# Mutating an antibody Fv against nitrate reductase

The target was nitrate reductase from Pseudomonadota.

Target sequence (possibly a single domain): MLKTTSRNAGKIEAVRQIKDWTRERFGLDDEVPVMVAEVACGLPGCPPIETIVTFWTAPETRHAFKAFKPATDVTVDDLPPSWMKNAIISDRDDLSCC

Starting Fv, numbered sequentially along each chain: VH: EVQLVESGGGLVQPGGSLRLSCSASGFTVNDNPMHWVRQVPGKGLVWISFTGPYGGDTAYADSVRGRFIISRDNAKNTLYLEMNNLRGEDTAVYYCARSGIDSDDWGQGTLVTVSS VL: DIQLTQSPDSLAVSLGERATINCKSSQSVYFEKLGKNMLNWYQQRPGQPPRLLIHWAKRRASGVPDRFSGSGFGTDFTLTITSLQAEDVAIYYCQQRLDRPYTFGQGTKLEIK

Computed backbone of the complex, before any changes:
Amino acid sequence: MLKTTSRNAGKIEAVRQIKDWTRERFGLDDEVPVMVAEVACGLPGCPPIETIVTFWTAPETRHAFKAFKPATDVTVDDLPPSWMKNAIISDRDDLSCC
Amino acid sequence: EVQLVESGGGLVQPGGSLRLSCSASGFTVNDNPMHWVRQVPGKGLVWISFTGPYGGDTAYADSVRGRFIISRDNAKNTLYLEMNNLRGEDTAVYYCARSGIDSDDWGQGTLVTVSS
Amino acid sequence: DIQLTQSPDSLAVSLGERATINCKSSQSVYFEKLGKNMLNWYQQRPGQPPRLLIHWAKRRASGVPDRFSGSGFGTDFTLTITSLQAEDVAIYYCQQRLDRPYTFGQGTKLEIK
């Protein structure tokens, strides 16, 4: 008997939800790709899993933000407010954990 | 109300220098991609320079690379174009512009004339 | 460099009629990470700076009337102006924003017949 863990099903749903929240928060069309990835952090005192959200609004304009928790724990209040959209523009992620 | 105002244009001899200013109001220059575009009177638009938000990427057209320097002063909310070693082909109206998703903002332009 | 070629160079159209302006790029301007074609259309009326009409090939900018529309994909793009009005007399430019230098087309002059 194969058991699908509720964590895997919950993660798929959580990622979809984060993408939907991100599109709504920042005024993105429904078809705009939003990338959501979990990244491991091994530093002491940091959560072991962080969630990174990335989307583009132009070839020169990459937006990114982090939530310091697994995707399944992310809530809509973890997203930056809409007026910060340009403040989260980055050429690359800061590789420092937490 | 968003507004961009260019200044610093004028008549200059070949080999001379000018610095153009673009004063912005209604938005923060540091938060936005900013461009310089020029237009020889009676001719088409030519992109010349770009600077990304928060000290991001900076780029130049080949015709001005090494001679022009784009910069910004966040305290004054102003974009600059330092133009060195000017040539006759640099004669144009210079526009500064902000790129947006649903709108662009352009200044009225400032004329630079390079002539003996 | 991505070159943009507009056609025609000029056209004259009667009031209330339709104008069509084409823009062809030397290579695709589609940006997969955004899912959009990085092609803008601008209007420049005499003595004025350019004004954005269409971005991402087909999305109308704020305050632009419905009579302006854009279409196309990859390398072939069209600006269509229906119900032409006197204030539409201008030069129209396409611009690609995929890759630097962010080149413009040569412009298309639109006049009322």

All structures and binding effects here were computed, and none was tested experimentally.

## Trial 1: heavy-chain I101Y/D104E

Heavy-chain I101 only grazed target K85, and its CDR-H3 neighbor D104 had no stable contact. Swapping in I101Y/D104E gave a stronger predicted binder, which became the reference. The tyrosine lay against target L28 and T57, while the glutamate stayed unengaged. The larger ring's reach probably helped, though the mutations were not separated.

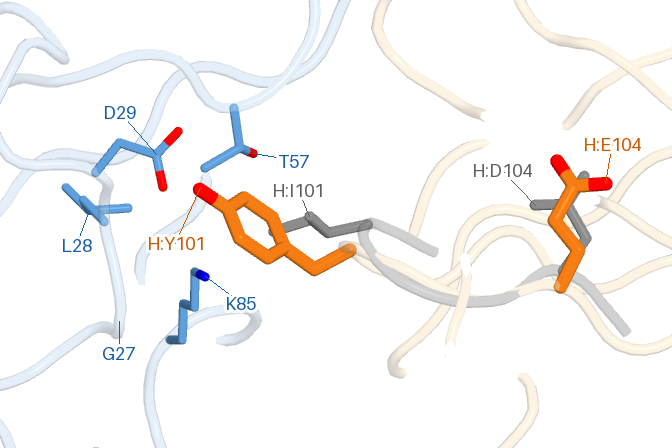
Heavy-chain I101Y/D104E near target G27, L28, D29, T57 and K85, with old side chains gray, new ones orange and target residues blue. The close-ups each come from a single predicted structure, whose polar contacts are dashed; some don't hold up in repeat predictions, and the text doesn't count them.

## Trial 2: heavy-chain F50N/G56A

Heavy-chain F50 rested against target E60, and heavy-chain G56 brushed target D91. The model said F50N/G56A greatly weakened the interface, so the reference stayed. No reliable binding pose emerged, leaving the lost ring and glycine's lost flexibility as guesses at the cause.

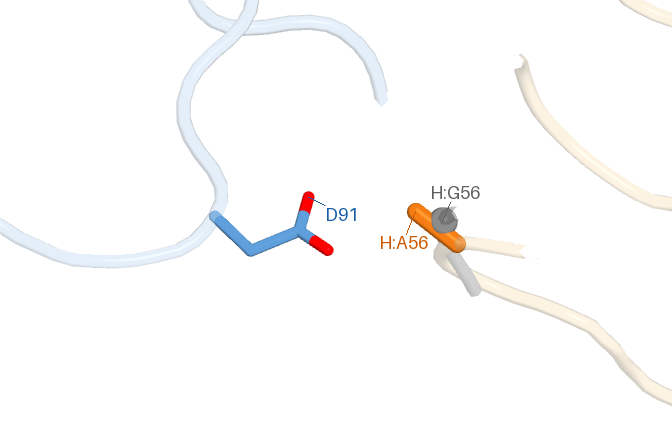
Heavy-chain G56A near target D91, with the variant overlaid on the earlier design's pose.

## Trial 3: heavy-chain G52L / light-chain R59K

Heavy-chain G52 had no lasting contact, while light-chain R59 formed a salt bridge with target D29. Against the target, the G52L/R59K form was predicted to outperform the reference, and replaced it. The lysine kept the bridge, the leucine met target E60, and heavy-chain P53 gained contact with target N86. Extra CDR-H2 packing may have helped, but neither mutation was isolated.

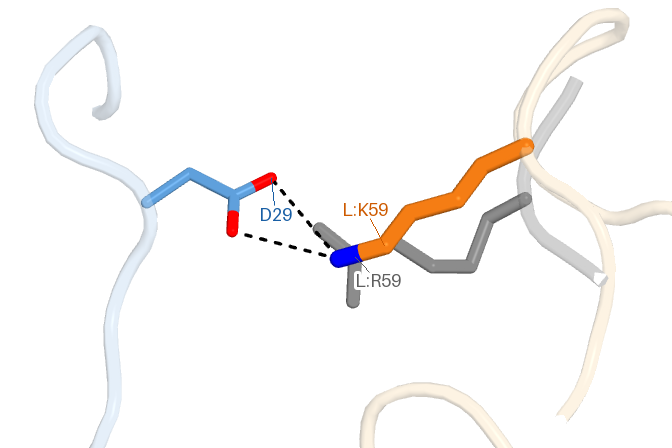
Light-chain R59K beside target D29.

## Trial 4: heavy-chain P33Q / light-chain L34M

Heavy-chain P33 skimmed target T61 and N86, and light-chain L34 sat against target V32 and T57. The predicted effect of P33Q/L34M on affinity was beneficial, and both were carried forward. The glutamine hydrogen-bonded to target E60, which heavy-chain L52 stopped contacting, and the methionine stretched along target W56, T57 and A58. An amide donor suits a carboxylate and a flexible side chain can follow a strand, so either could have contributed.

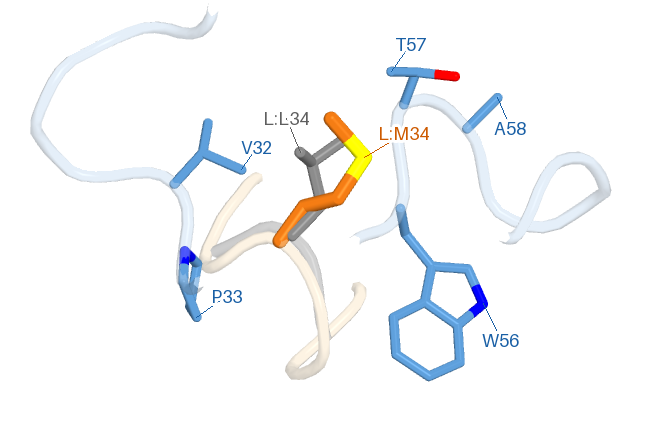
Light-chain L34M among target V32, P33, W56, T57 and A58.

## Trial 5: heavy-chain Y54F / light-chain F31I

Heavy-chain Y54 covered the target's helical N86 and A87, and light-chain F31 leaned on target W56 and P59. With Y54F/F31I swapped in, the binder ended up far weaker than the reference in the prediction. It could not be placed confidently, so the cost of losing a hydroxyl could not be distinguished from that of losing a ring.

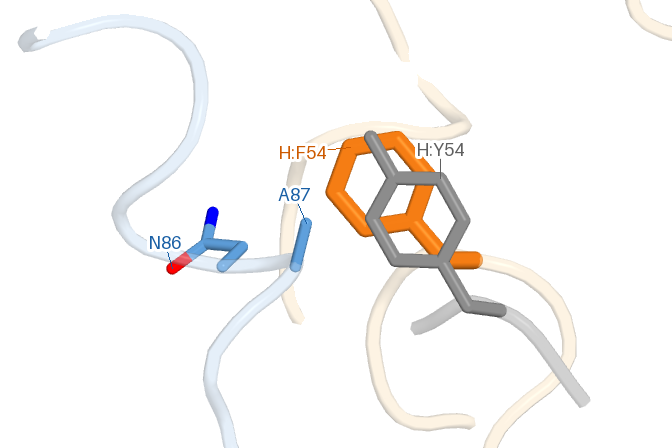
Heavy-chain Y54F beside target N86 and A87.

## Trial 6: heavy-chain Q33A

Heavy-chain Q33 donated a hydrogen bond to target E60. According to the model, Q33A weakened the interface, so glutamine stayed. Alanine made no stable contact, and although heavy-chain L52 returned to target E60, that did not compensate. This single mutation suggested that the polar bond was worth more than the substitute packing.

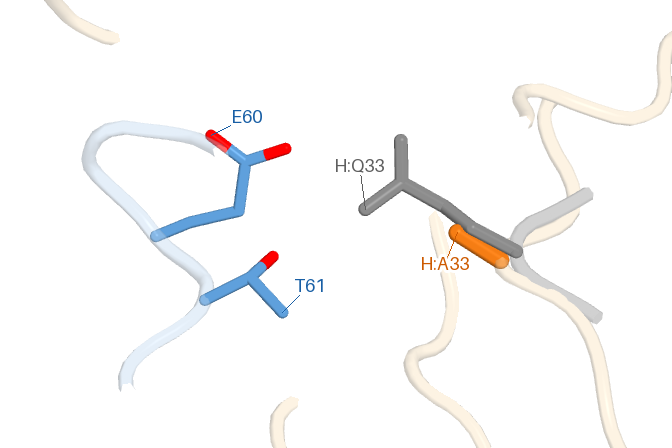
Heavy-chain Q33A near target E60 and T61.

## Trial 7: heavy-chain D31Q / light-chain F31V

Heavy-chain D31 bonded through its backbone to target N86, and light-chain F31 contacted target W56 and P59. The D31Q/F31V form was predicted to perform far worse than the reference. Its pose was uncertain. Since glutamine could in principle keep a backbone bond, shrinking the ring to valine was the likelier cause.

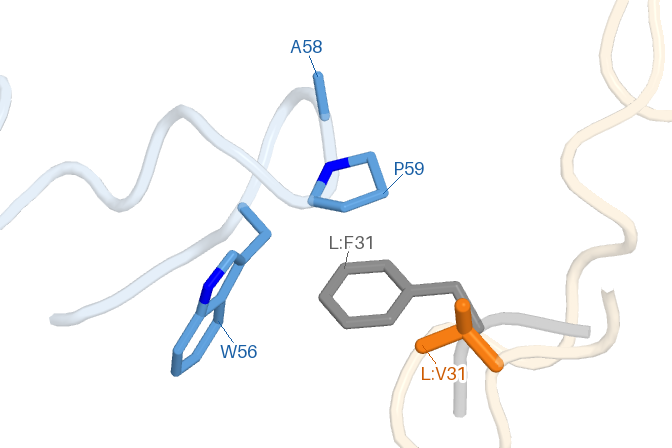
Light-chain F31V near target W56, A58 and P59, with the variant overlaid on the earlier design's pose.

## Trial 8: heavy-chain S103F

Heavy-chain S103, in CDR-H3, had no persistent target contact. The computed effect of S103F on affinity was favorable, making this the reference. The phenylalanine did not engage the target either. However, heavy-chain Y101 traded target L28 for D29 and V32, and light-chain W56 also reached target V32. The benefit therefore looked indirect, perhaps from repositioning those rings.

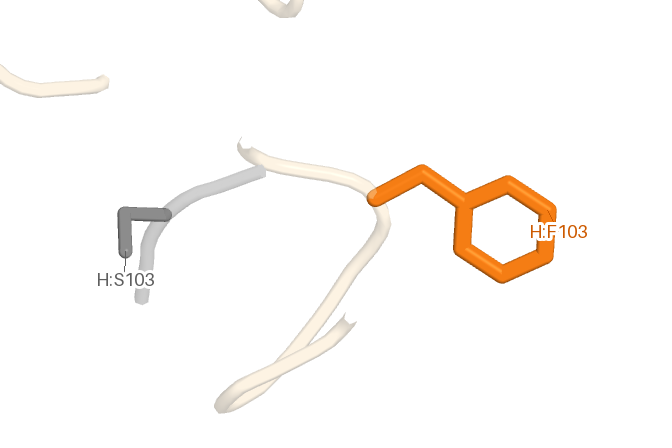
Heavy-chain S103F, with the old binder overlaid on the new pose and no target residue near enough to draw.

## Trial 9: heavy-chain F50V / light-chain R97K

Both old residues engaged target E60, heavy-chain F50 through packing and light-chain R97 through a salt bridge. Swapping in F50V/R97K left a much weaker predicted binder than the reference. Lysine kept the bridge, and light-chain K59 added packing against target D29, but valine lost contact and heavy-chain Q33 no longer nestled against target E60. A looser enclosure of that glutamate was a plausible cause.

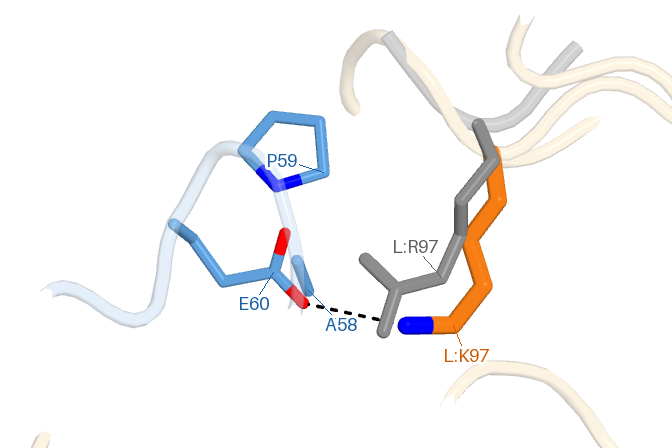
Light-chain R97K near target A58, P59 and E60.

## Trial 10: heavy-chain F50Y / light-chain K59P

Heavy-chain F50 flanked target E60, and light-chain K59 formed salt bridges with target D29 and E31. The model said F50Y/K59P sharply weakened the interface, and the pair was dropped. Tyrosine preserved the packing, whereas proline made no stable contact. Removing a positive charge from beside the acidic loop probably hurt, though the added hydroxyl was not ruled out.

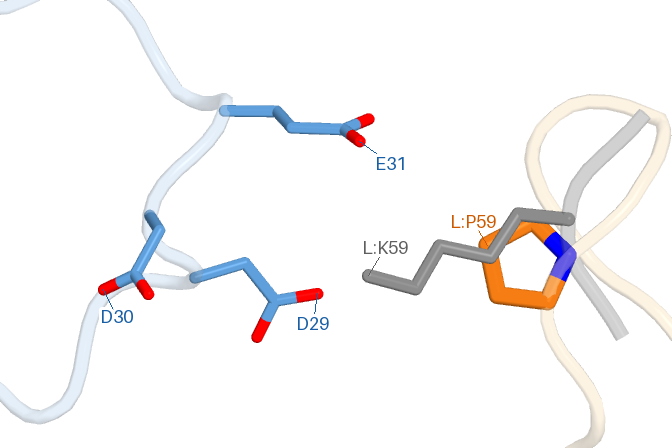
Light-chain K59P beside target D29, D30 and E31.

## Trial 11: heavy-chain D31E / light-chain F31W

Heavy-chain D31 had its backbone bond to target N86, and light-chain F31 lay on target W56 and P59. Against the target, the D31E/F31W form fared far worse than the reference in the model. The backbone bond survived, and tryptophan kept both contacts while adding target A58, which light-chain M34 lost. Crowding was possible, but the contacts did not explain so large a drop.

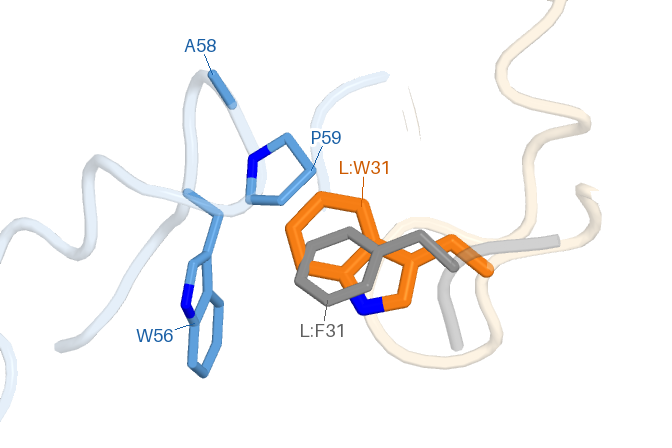
Light-chain F31W beside target W56, A58 and P59.

## Trial 12: heavy-chain Q33T/Y101L

Heavy-chain Q33 hydrogen-bonded to target E60. Heavy-chain Y101 bonded to the backbone of target D29 and pressed against D29, V32 and T57. The expected effect of Q33T/Y101L on affinity was strongly detrimental, so the reference held. Threonine only grazed target E60, and leucine target T57 and A58. Light-chain W56 lost target V32, and light-chain K59 its bridge to target E31. Both replacements seemed too short, and leucine had no hydroxyl.

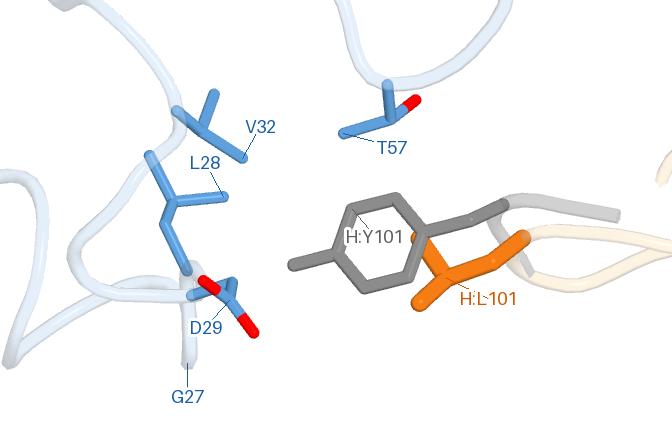
Heavy-chain Y101L near target G27, L28, D29, V32 and T57.

## Trial 13: light-chain K33L/Y102N

Light-chain K33 lay along target W56, and light-chain Y102 hydrogen-bonded to target E60. With K33L/Y102N in place, predicted binding ended up far weaker than the reference's. No dependable pose was found, so loss of the tyrosine's bond was only a possible explanation.

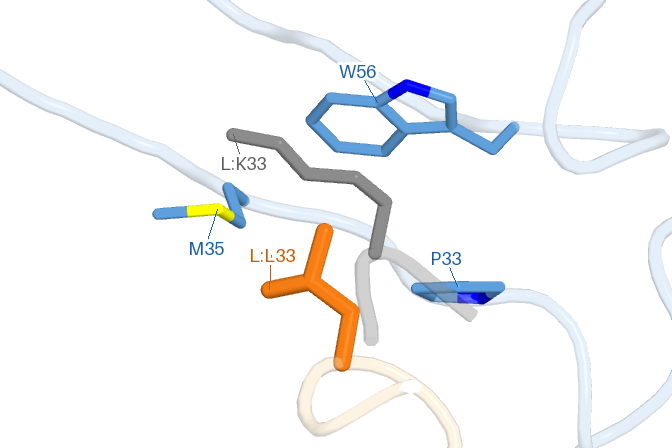
Light-chain K33L near target P33, M35 and W56.

## Trial 14: light-chain K33M/Y102N

The contacts involved were again light-chain K33 with target W56 and light-chain Y102 with target E60. The model indicated that K33M/Y102N severely weakened the interface, and neither was kept. Methionine held target W56, but asparagine scarcely reached target E60, and light-chain M34 lost target A58. Two large drops sharing Y102N implicated it, although both variants also removed the lysine's charge.

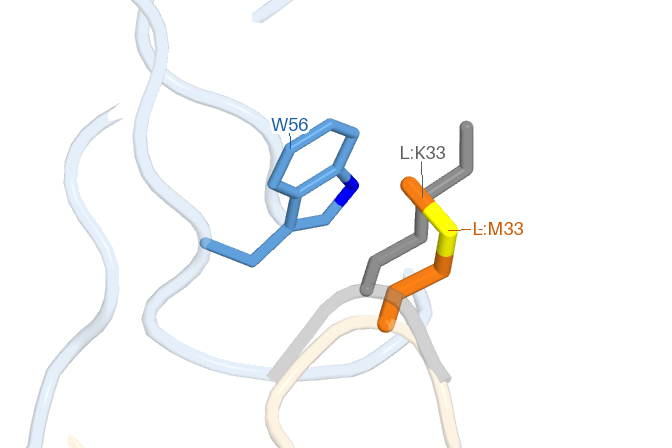
Light-chain K33M beside target W56.

## Trial 15: heavy-chain F50I/G100E

Heavy-chain F50 bordered target E60, and heavy-chain G100 lightly touched target T57. The F50I/G100E form was predicted to perform about on a par with the reference, which was retained. Isoleucine still contacted target E60 and the new glutamate formed a salt bridge with target K85, but heavy-chain Q33 lost its packing against target E60. Either both mutations were tolerated, or a gain offset a loss.

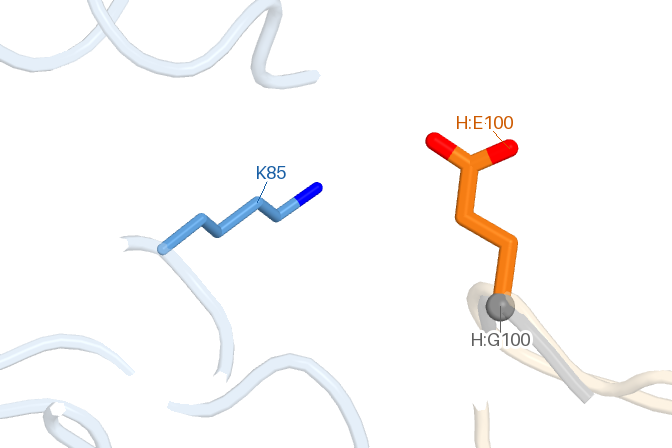
Heavy-chain G100E beside target K85.

## Trial 16: heavy-chain Y101I / light-chain M34L

Heavy-chain Y101 engaged target D29, V32 and T57, and light-chain M34 spanned target W56 to A58. The modeled effect of the Y101I/M34L reversion on affinity was very unfavorable, and it was discarded. Isoleucine disengaged, and leucine returned to target V32 and T57. Light-chain K36 lost packing with target E31, as did light-chain W56 with target D29 and V32, suggesting a broadly loosened hold on the acidic loop.

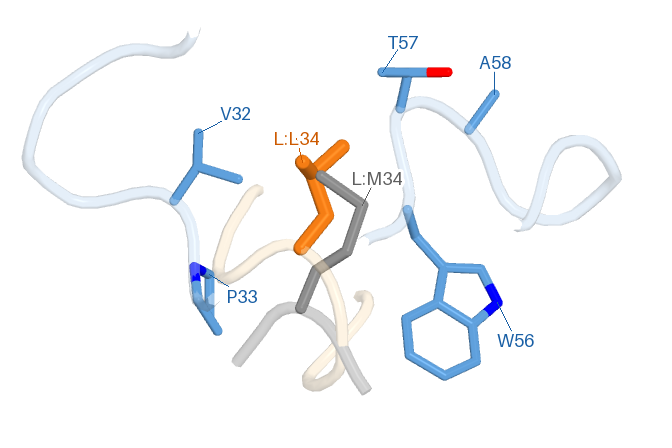
Light-chain M34L among target V32, P33, W56, T57 and A58.

## Trial 17: heavy-chain Y101S / light-chain F31Y

Heavy-chain Y101 held target D29, V32 and T57, while light-chain F31 met target W56 and P59. Swapping in Y101S/F31Y produced a far weaker predicted binder than the reference. The new tyrosine kept both contacts, but serine merely brushed target T57, and light-chain K59 lost its bridge to target E31. Serine's hydroxyl probably could not substitute without a ring to extend it.

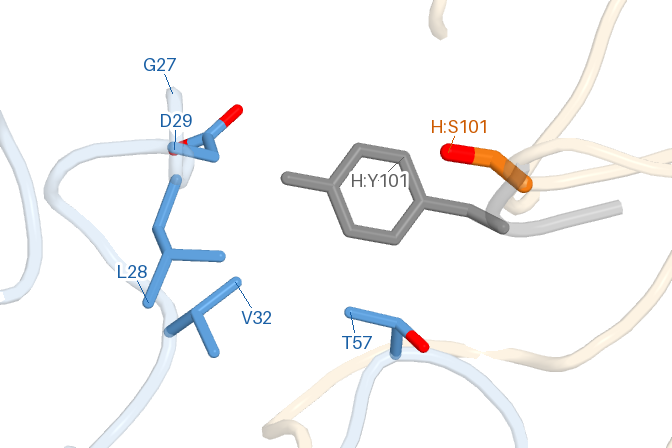
Heavy-chain Y101S near target G27, L28, D29, V32 and T57.

## The final design and what the predictions favor

The best design came from trial 8 and was predicted to bind far better than the start, with a confidently modeled interface. It carried heavy-chain P33Q/G52L/I101Y/S103F/D104E and light-chain L34M/R59K.

Final Fv: VH: EVQLVESGGGLVQPGGSLRLSCSASGFTVNDNQMHWVRQVPGKGLVWISFTLPYGGDTAYADSVRGRFIISRDNAKNTLYLEMNNLRGEDTAVYYCARSGYDFEDWGQGTLVTVSS VL: DIQLTQSPDSLAVSLGERATINCKSSQSVYFEKMGKNMLNWYQQRPGQPPRLLIHWAKKRASGVPDRFSGSGFGTDFTLTITSLQAEDVAIYYCQQRLDRPYTFGQGTKLEIK

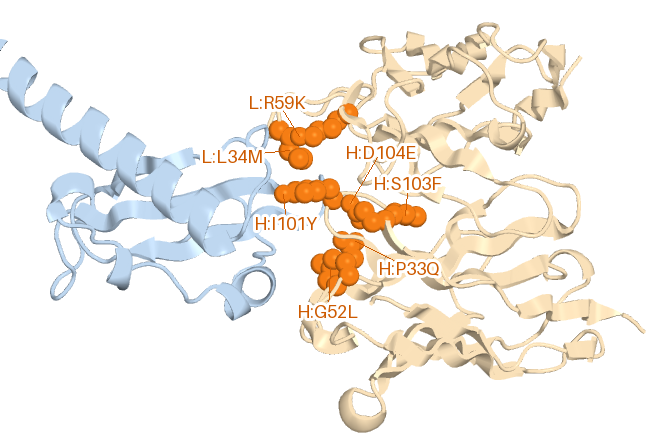
The final complex, with the target pale blue, the binder pale orange and mutated side chains as orange spheres.

The predictions favored surrounding target E60 with long hydrogen-bond donors (heavy-chain Q33, light-chain Y102), a positive charge (light-chain R97) and a sizable hydrophobic side chain (heavy-chain F50, possibly isoleucine). At the acidic target loop from D29 to V32, they favored the charges of light-chain K36 and K59 and the rings of heavy-chain Y101 and light-chain W56, apparently supported by heavy-chain F103.

The target stretch from W56 to P59 suited nonpolar packing from light-chain F31, M34, M38 and the stem of K33. Around target N86, heavy-chain D31 supplied a backbone bond and heavy-chain P53 and Y54 supplied packing.

The predictions argued against shortening the donors around target E60, putting proline at light-chain position 59, or replacing heavy-chain Y101 or light-chain F31, the latter even with another aromatic. Apart from heavy-chain Q33A, those warnings rested on paired mutations.